Recognition of an XRE family transcriptional regulator by a minibinder

A protein surface that mixes aliphatic side chains with arginine and lysine sets a binder two tasks: covering nonpolar carbon, and accommodating positive charges that prefer water or an acidic partner. The largely helical site considered here, on an XRE family transcriptional regulator, poses this problem for a 69-residue minibinder. All the structures and binding effects described are computed estimates, and confirming them would take experiments.

Target sequence: MDSASELRERVKTMRRSAMAAALRNINLHVFKSKASAKQLSEYVADRLEVEPIEVRLWLIGEGVPESHVAGLLAVLNENSVWARHQLLPSERLAKAYEEDLYA

Starting binder: SEEEEKGLTKDELYAYKMDLMFDATTAEDVIKLGYEIAALIDSPEDAAKMIALARFVATIFMTPEELQQ

Here is the predicted structure of the unmutated complex.
């Protein structure tokens, strides 16, 4: 596996972990830590006007897509203080990944 | 249930267990189902990825103390 592939896999893992942390935060503050991943996905999906399956795919895939990061931040920030870099970890790593796609 | 699992194809059983995993409300049940799903996956590398994925999903239910373990 070359260096670019290793970076991409690392970024994916970091973003997936951030998505799990985001859902854990919502579970804590909105559901008193009693919601399932399905219930959390439905809650987020309703707020972001996407299908619940999309949110589940974010959790088991590559985290929140850039097109939905602002919406997810809005949901999180009703009860917390989150910044974009916490959902898209390491601006430098995300920027390096994006430069590979758009160079 | 065991009765619902009888007669399912491997693909149907995978989908059923994925649904059960997403309905779970504890880290223990998520991880248990993750291992059951991994057992349905032919590729050892993909089975290992499924287990790792289940552990990420399970963190939704973990306390800060549990996350440090």
């Amino acid at each position: 596996m070359d260096s670019a592939s290793e970076l991409r896999e690392r970024v994916k893992t970091m973003r997936r972990s951030a998505m799990a942390a985001a859902l854990r935060n919502i579970n804590l503050h909105v559901f008193k830590s009693k919601a399932s991943a399905k219930q959390l996905s439905e809650y987020v999906a309703d707020r972001l006007e996407v299908e619940p399956i999309e949110v589940r795919l974010w959790l088991i895939g590559e985290g929140v897509p850039e097109s939905h990061v602002a919406g997810l931040l809005a949901v999180l920030n009703e009860n917390s203080v989150w910044a974009r870099h916490q959902l898209l970890p390491s601006e430098r790593l995300a920027k390096a990944y994006e430069e590979d796609l758009y160079a | 249930s065991e009765e619902e699992e009888k007669g399912l194809t491997k693909d149907e059983l995978y989908a059923y267990k994925m649904d059960l995993m997403f309905d779970a409300t504890t880290a223990e049940d998520v991880i248990k189902l993750g291992y059951e799903i991994a057992a349905l996956i032919d590729s050892p590398e993909d089975a290992a990825k499924m287990i790792a994925l289940a552990r990420f999903v399970a963190t939704i239910f973990m306390t800060p103390e549990e996350l440090q373990q």

In the starting model, Phe22 in the binder's first helix rests against target Ala37 and Arg56, while its backbone hydrogen-bonds to target Ser36, Ala37 and Lys38. From the binder's third helix, Phe56 meets target Arg16 and Ser17, and Ile60 meets target Ala20, Leu23 and Leu59. The target has an Ile60 of its own, touched by binder Leu53.

Trial 1 combines V57Y and L67A, and is predicted to be strongly deleterious. Binder Val57, in the third helix, only grazes target Ala37 and Leu59, while Leu67, in the fourth, lies against target Arg24. The variant cannot be placed reliably on the target. Tyrosine may crowd the interface, or alanine may be too short to cover the arginine.

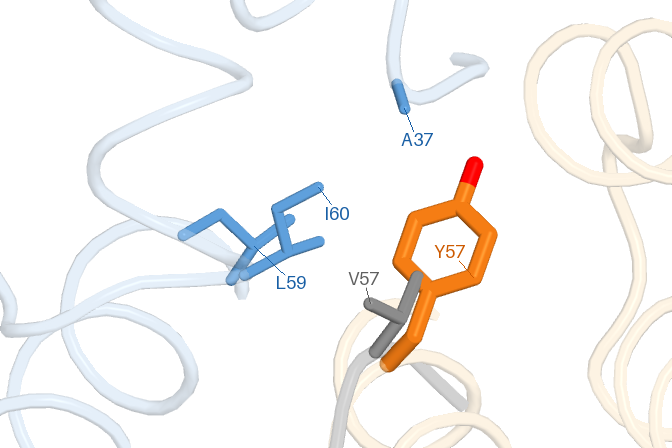
V57Y beside target Ala37, Leu59 and Ile60, with the old side chain gray, the new one orange and target residues blue. Throughout, dashed lines are the polar contacts of just the one model drawn; some don't hold up in repeat predictions, and the text doesn't count them.

Trial 2 makes the single substitution F61H, with a large predicted benefit. Both rings, at the end of the binder's third helix, lean on target Ser36. A polar imidazole might suit a serine neighbor, but the unchanged contact does not explain so large an effect. This variant becomes the current lead.

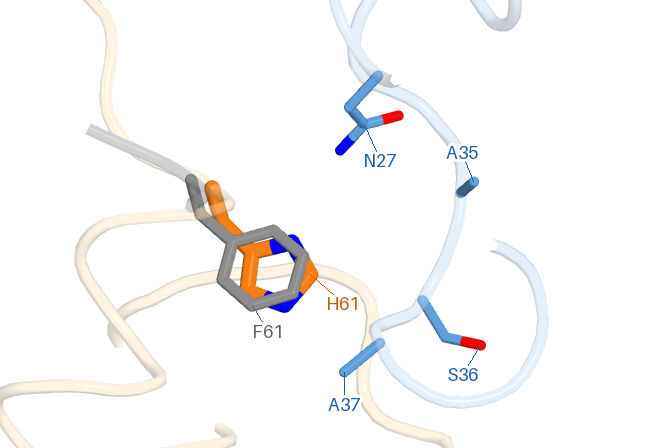
F61H with target Asn27, Ala35, Ser36 and Ala37.

In trial 3, D19E and F22K together are predicted to be strongly deleterious. Binder Asp19, in the first helix, forms a salt bridge with target Arg56, whereas Glu19 finds no lasting partner. Lys22 keeps the backbone hydrogen bonds but gives up the ring's contacts with target Ala37 and Ile60, and brings a positive charge close to Arg56. Binder Ile60 also loses target Leu23 and Leu59. Repulsion and poorer nonpolar packing probably both contribute.

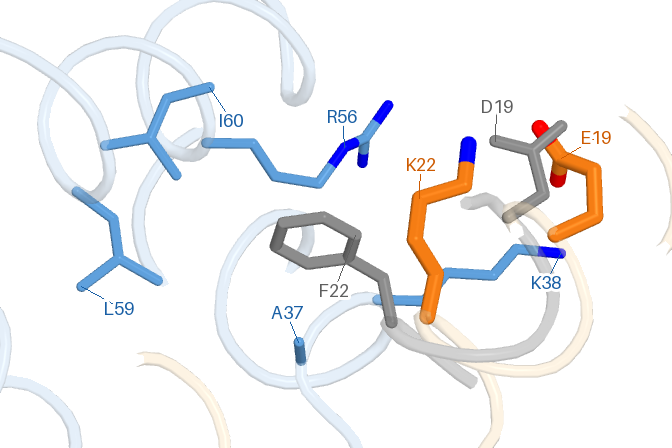
F22K and D19E with target Ala37, Lys38, Arg56 and Ile60.

Trial 4 pairs F22V with L53W, and the prediction is strongly deleterious. In the current lead, binder Phe22 and Leu53 both touch target Ile60. The variant yields no dependable binding arrangement, perhaps because valine cannot fill the ring's space or because tryptophan overfills the leucine's.

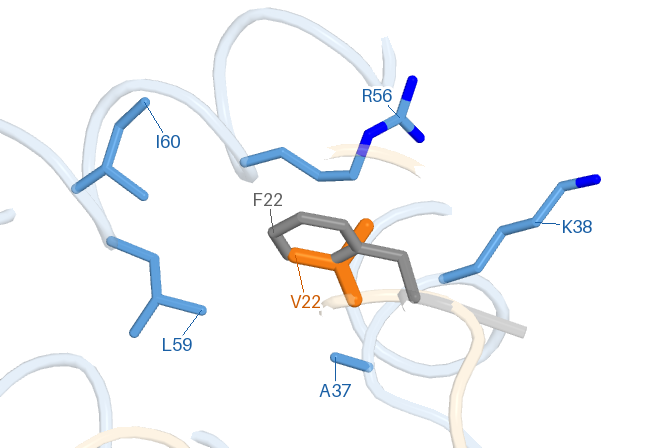
F22V with target Ala37, Arg56, Leu59 and Ile60.

Trial 5 introduces D23S and P64E, which are predicted to be beneficial. Binder Asp23, in the first helix, pairs with target Lys38, which Ser23 merely brushes. Binder Asp19 takes over that salt bridge, leaving target Arg56, and the Phe22 backbone loses its bond to target Ser36. In the binder's fourth helix, neither Pro64 nor Glu64 makes a persistent contact in this comparison. These exchanges give no clear reason for the gain, but both substitutions join the current lead.

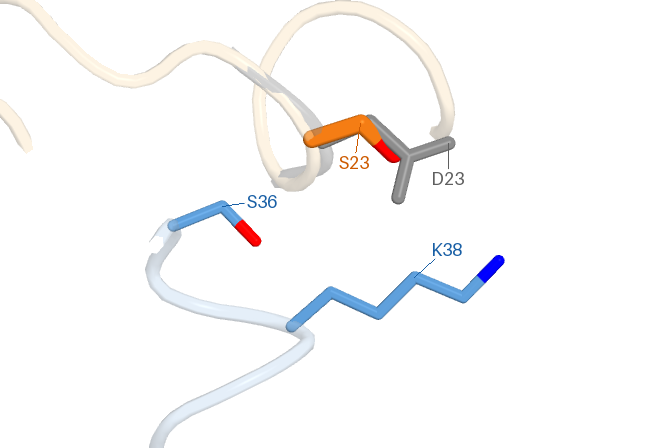
D23S with target Ser36 and Lys38.

For trial 6, F56W with L67Q, the predicted effect is deleterious. Binder Phe56 spans target Arg16, Ser17, Ala20 and Leu59, while Trp56 reaches only Arg16. Gln67 still lies against target Arg24. The indole may fit awkwardly, or the polar glutamine may cover the arginine's carbon chain less well than leucine does.

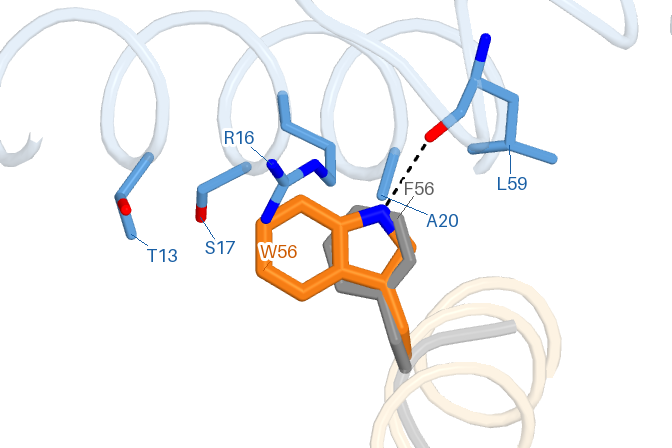
F56W with target Arg16, Ser17, Ala20 and Leu59.

Trial 7 brings in F22W and F56I, and the pair is predicted to be beneficial. Binder Trp22 preserves the backbone bonds to target Ala37 and Lys38. Where Phe22 touches target Arg56 and Ile60, the larger ring also covers Ala37 and Leu59. Meanwhile binder Ile56 retains only target Arg16, and binder Ile60 releases target Leu59. Broader packing at position 22 may offset these losses, although neither substitution is tested alone. Both are carried forward.

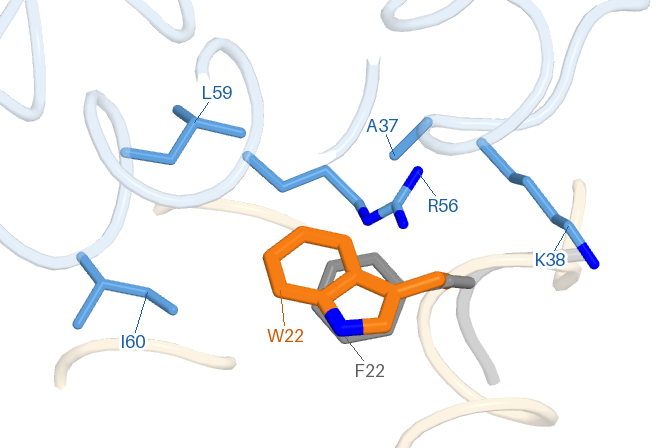
F22W with target Ala37, Lys38, Arg56, Leu59 and Ile60.

Trial 8, I60K with H61F, is predicted to be strongly deleterious. In the current lead, binder Ile60 sits against target Ala20 and Leu23, and His61 against target Ser36. No credible complex emerges for the variant. A plausible cause is the cost of drawing a charged lysine out of water onto a nonpolar patch.

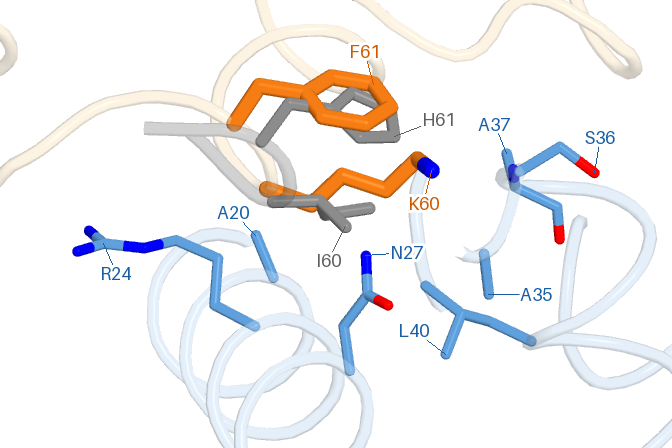
I60K and H61F with target Ala20, Arg24, Asn27, Ser36 and Leu40.

Trial 9 tests H61Y alone, with a neutral predicted result. Binder Tyr61 keeps the contact with target Ser36 and adds a hydrogen bond to the backbone of target Ala37. Such a bond may do little more than replace one to water. The current lead keeps histidine.

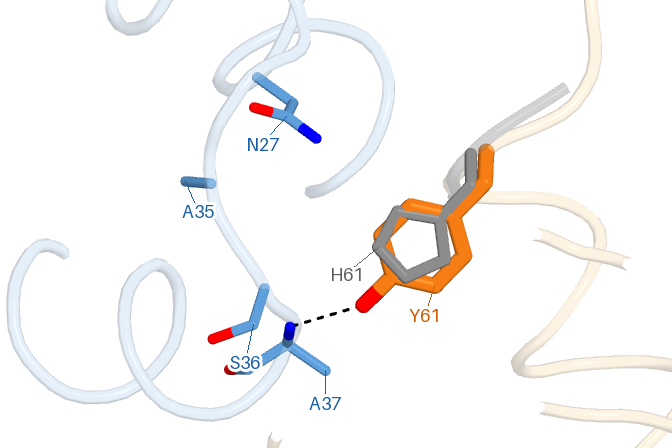
H61Y with target Asn27, Ala35, Ser36 and Ala37.

In trial 10, L33Y and I56N are predicted to be neutral and are not adopted. Binder position 33, in the second helix, has no stable contact with the target as either residue. Asn56 exchanges the isoleucine's packing against target Arg16 for a hydrogen bond to that residue's backbone, which suggests that this position need not be hydrophobic.

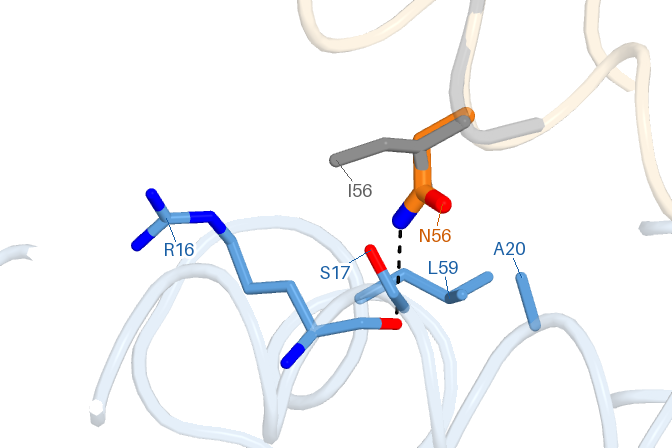
I56N with target Arg16, Ser17, Ala20 and Leu59.

Trial 11 combines E64R with L67I, and the prediction is neutral. In the model of the current lead, binder Glu64 now forms a salt bridge with target Arg24. Arg64 scarcely reaches that residue, while Ile67 rests on it as leucine does. Tolerance of the charge reversal suggests that the bridge contributes little. The current lead stands.

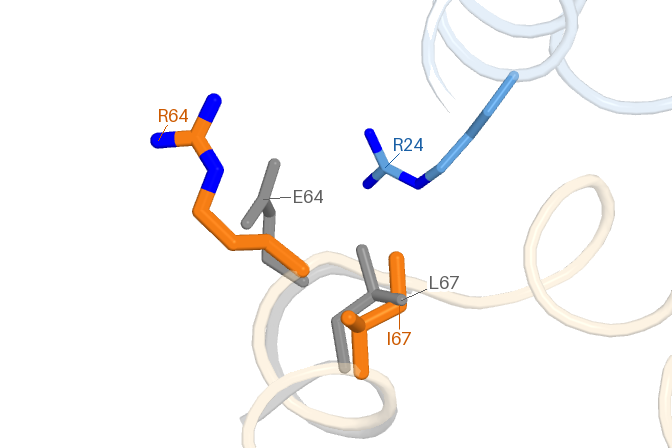
E64R and L67I with target Arg24.

Trial 12 makes I60V and L67S, a combination predicted to be deleterious. Binder Val60 holds on to target Leu23 but trades Ala20 for Leu59, and Ser67 all but loses the leucine's contact with target Arg24. The backbone hydrogen bond to that arginine shifts from binder Met62 to Thr59. Both substitutions remove nonpolar carbon from the interface, so either could be responsible.

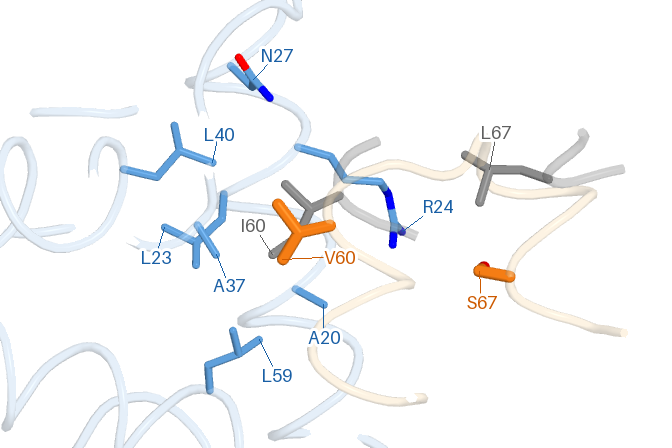
I60V and L67S with target Ala20, Leu23, Arg24 and Leu59.

With A24V and I60A, trial 13 is predicted to be strongly deleterious. Binder position 24, in a loop, only skims target Ser36 and Ala37 before and after. Ala60 gains a backbone hydrogen bond to target Asn27 but loses the packing against Ala20 and Leu23. Uncovering this patch seems the likelier source of the penalty.

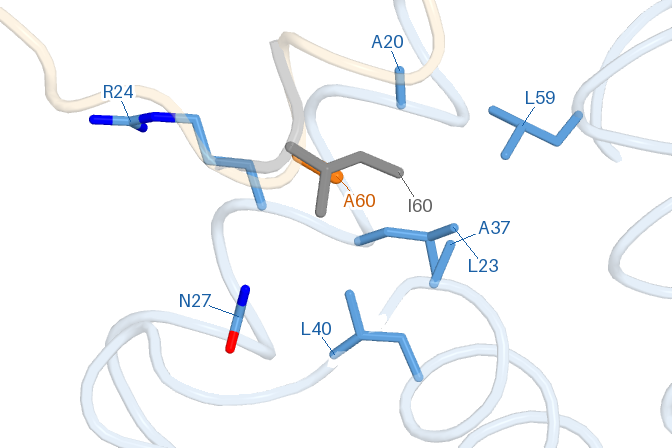
I60A with target Ala20, Leu23 and Asn27.

Trial 14, E64D, is predicted to be neutral. Although shorter by a methylene group, binder Asp64 makes the same salt bridge with target Arg24. Glutamate stays in the current lead.

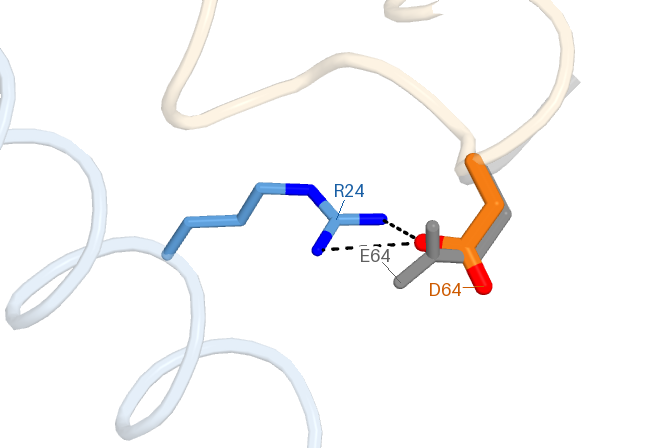
E64D with target Arg24.

Trial 15 joins W22F to M62R, with a neutral predicted effect. Here binder Phe22 reaches the same partners as tryptophan, including target Ala37 and Leu59, so either ring appears adequate and the gain in trial 7 cannot simply be assigned to the indole. Binder loop residue 62 bonds to target Arg24 through its backbone, which arginine supplies just as methionine does. Binder Asp19 also regains a salt bridge with target Arg56. Neither substitution is kept.

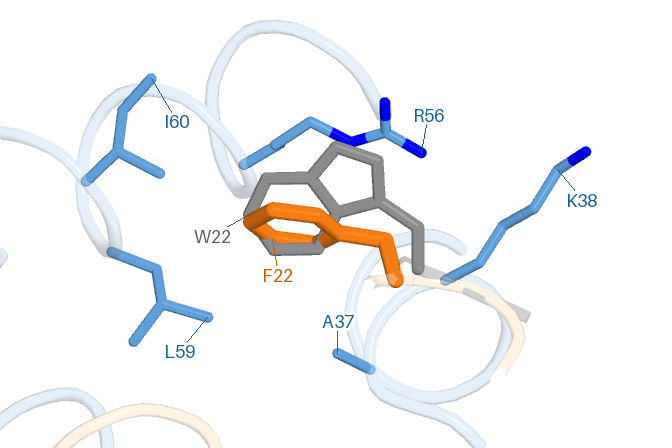
W22F with target Ala37, Lys38, Arg56, Leu59 and Ile60.

In trial 16, S23N and I60Y are predicted to be strongly deleterious. Binder Ser23 is only marginally in touch with target Ser36 and Lys38, whereas binder Ile60 is seated on target Ala20 and Leu23. The variant has no well-defined placement on the target, possibly because a long, rigid phenol cannot occupy the isoleucine's space.

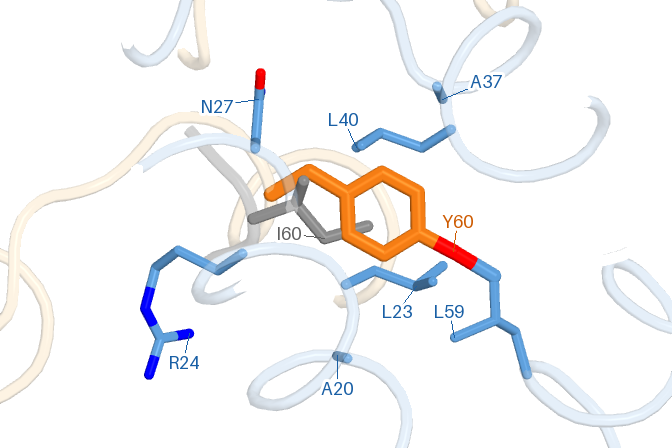
I60Y with target Ala20, Leu23, Leu40 and Leu59.

Trial 17 applies H61F alone and is predicted to be neutral, so histidine remains. Either ring lies against target Ser36. This points to I60K as the damaging substitution in trial 8. It also shows that the large advantage of histidine in trial 2 does not persist in the altered binder, a dependence on context that the contacts leave unexplained.

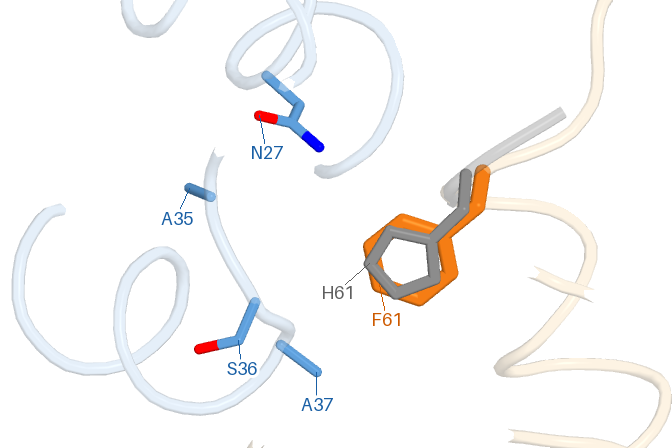
H61F with target Asn27, Ala35, Ser36 and Ala37.

The best design overall is the one from trial 7, carrying F22W, D23S, F56I, F61H and P64E. Together these substitutions are predicted to be strongly beneficial relative to the start, and the interface is modelled with confidence.

Final binder: SEEEEKGLTKDELYAYKMDLMWSATTAEDVIKLGYEIAALIDSPEDAAKMIALARIVATIHMTEEELQQ

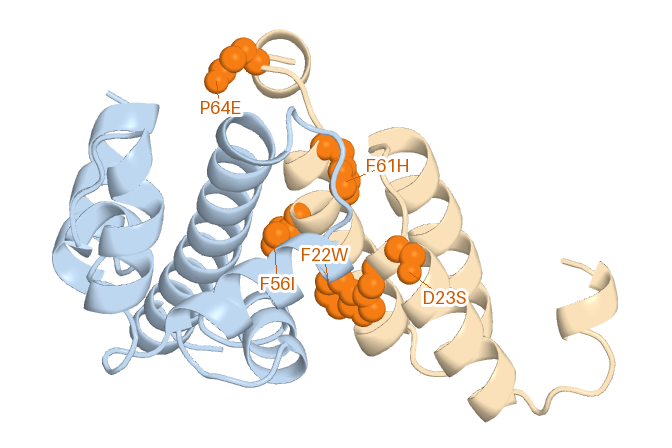
The whole final complex, with the target pale blue, the binder pale orange and side chains that differ from the start as orange spheres.

The predictions favor a binder with two nonpolar anchors. One is an aromatic ring at position 22, tryptophan or phenylalanine, lying against target Ala37, Arg56, Leu59 and Ile60 while its backbone bonds to those of Ala37 and Lys38. The other is isoleucine at binder position 60, covering target Ala20 and Leu23. Around them, the favored arrangement has leucine or isoleucine at position 67 against target Arg24, Leu53 against target Ile60, and Asp19 paired with target Lys38 beside a small, uncharged Ser23. In the final setting, binder position 61 accepts histidine, phenylalanine or tyrosine, position 56 accepts isoleucine or asparagine, and position 64 accepts either charge.

The predictions disfavor lysine or valine at binder position 22, and smaller, charged or aromatic replacements at position 60. They also argue for caution with large rings at 53 and 57, tryptophan at 56, and small or polar residues at 67. These warnings rest on paired substitutions, and they are firmest at position 60, where every variant that gives up isoleucine is predicted to bind less well.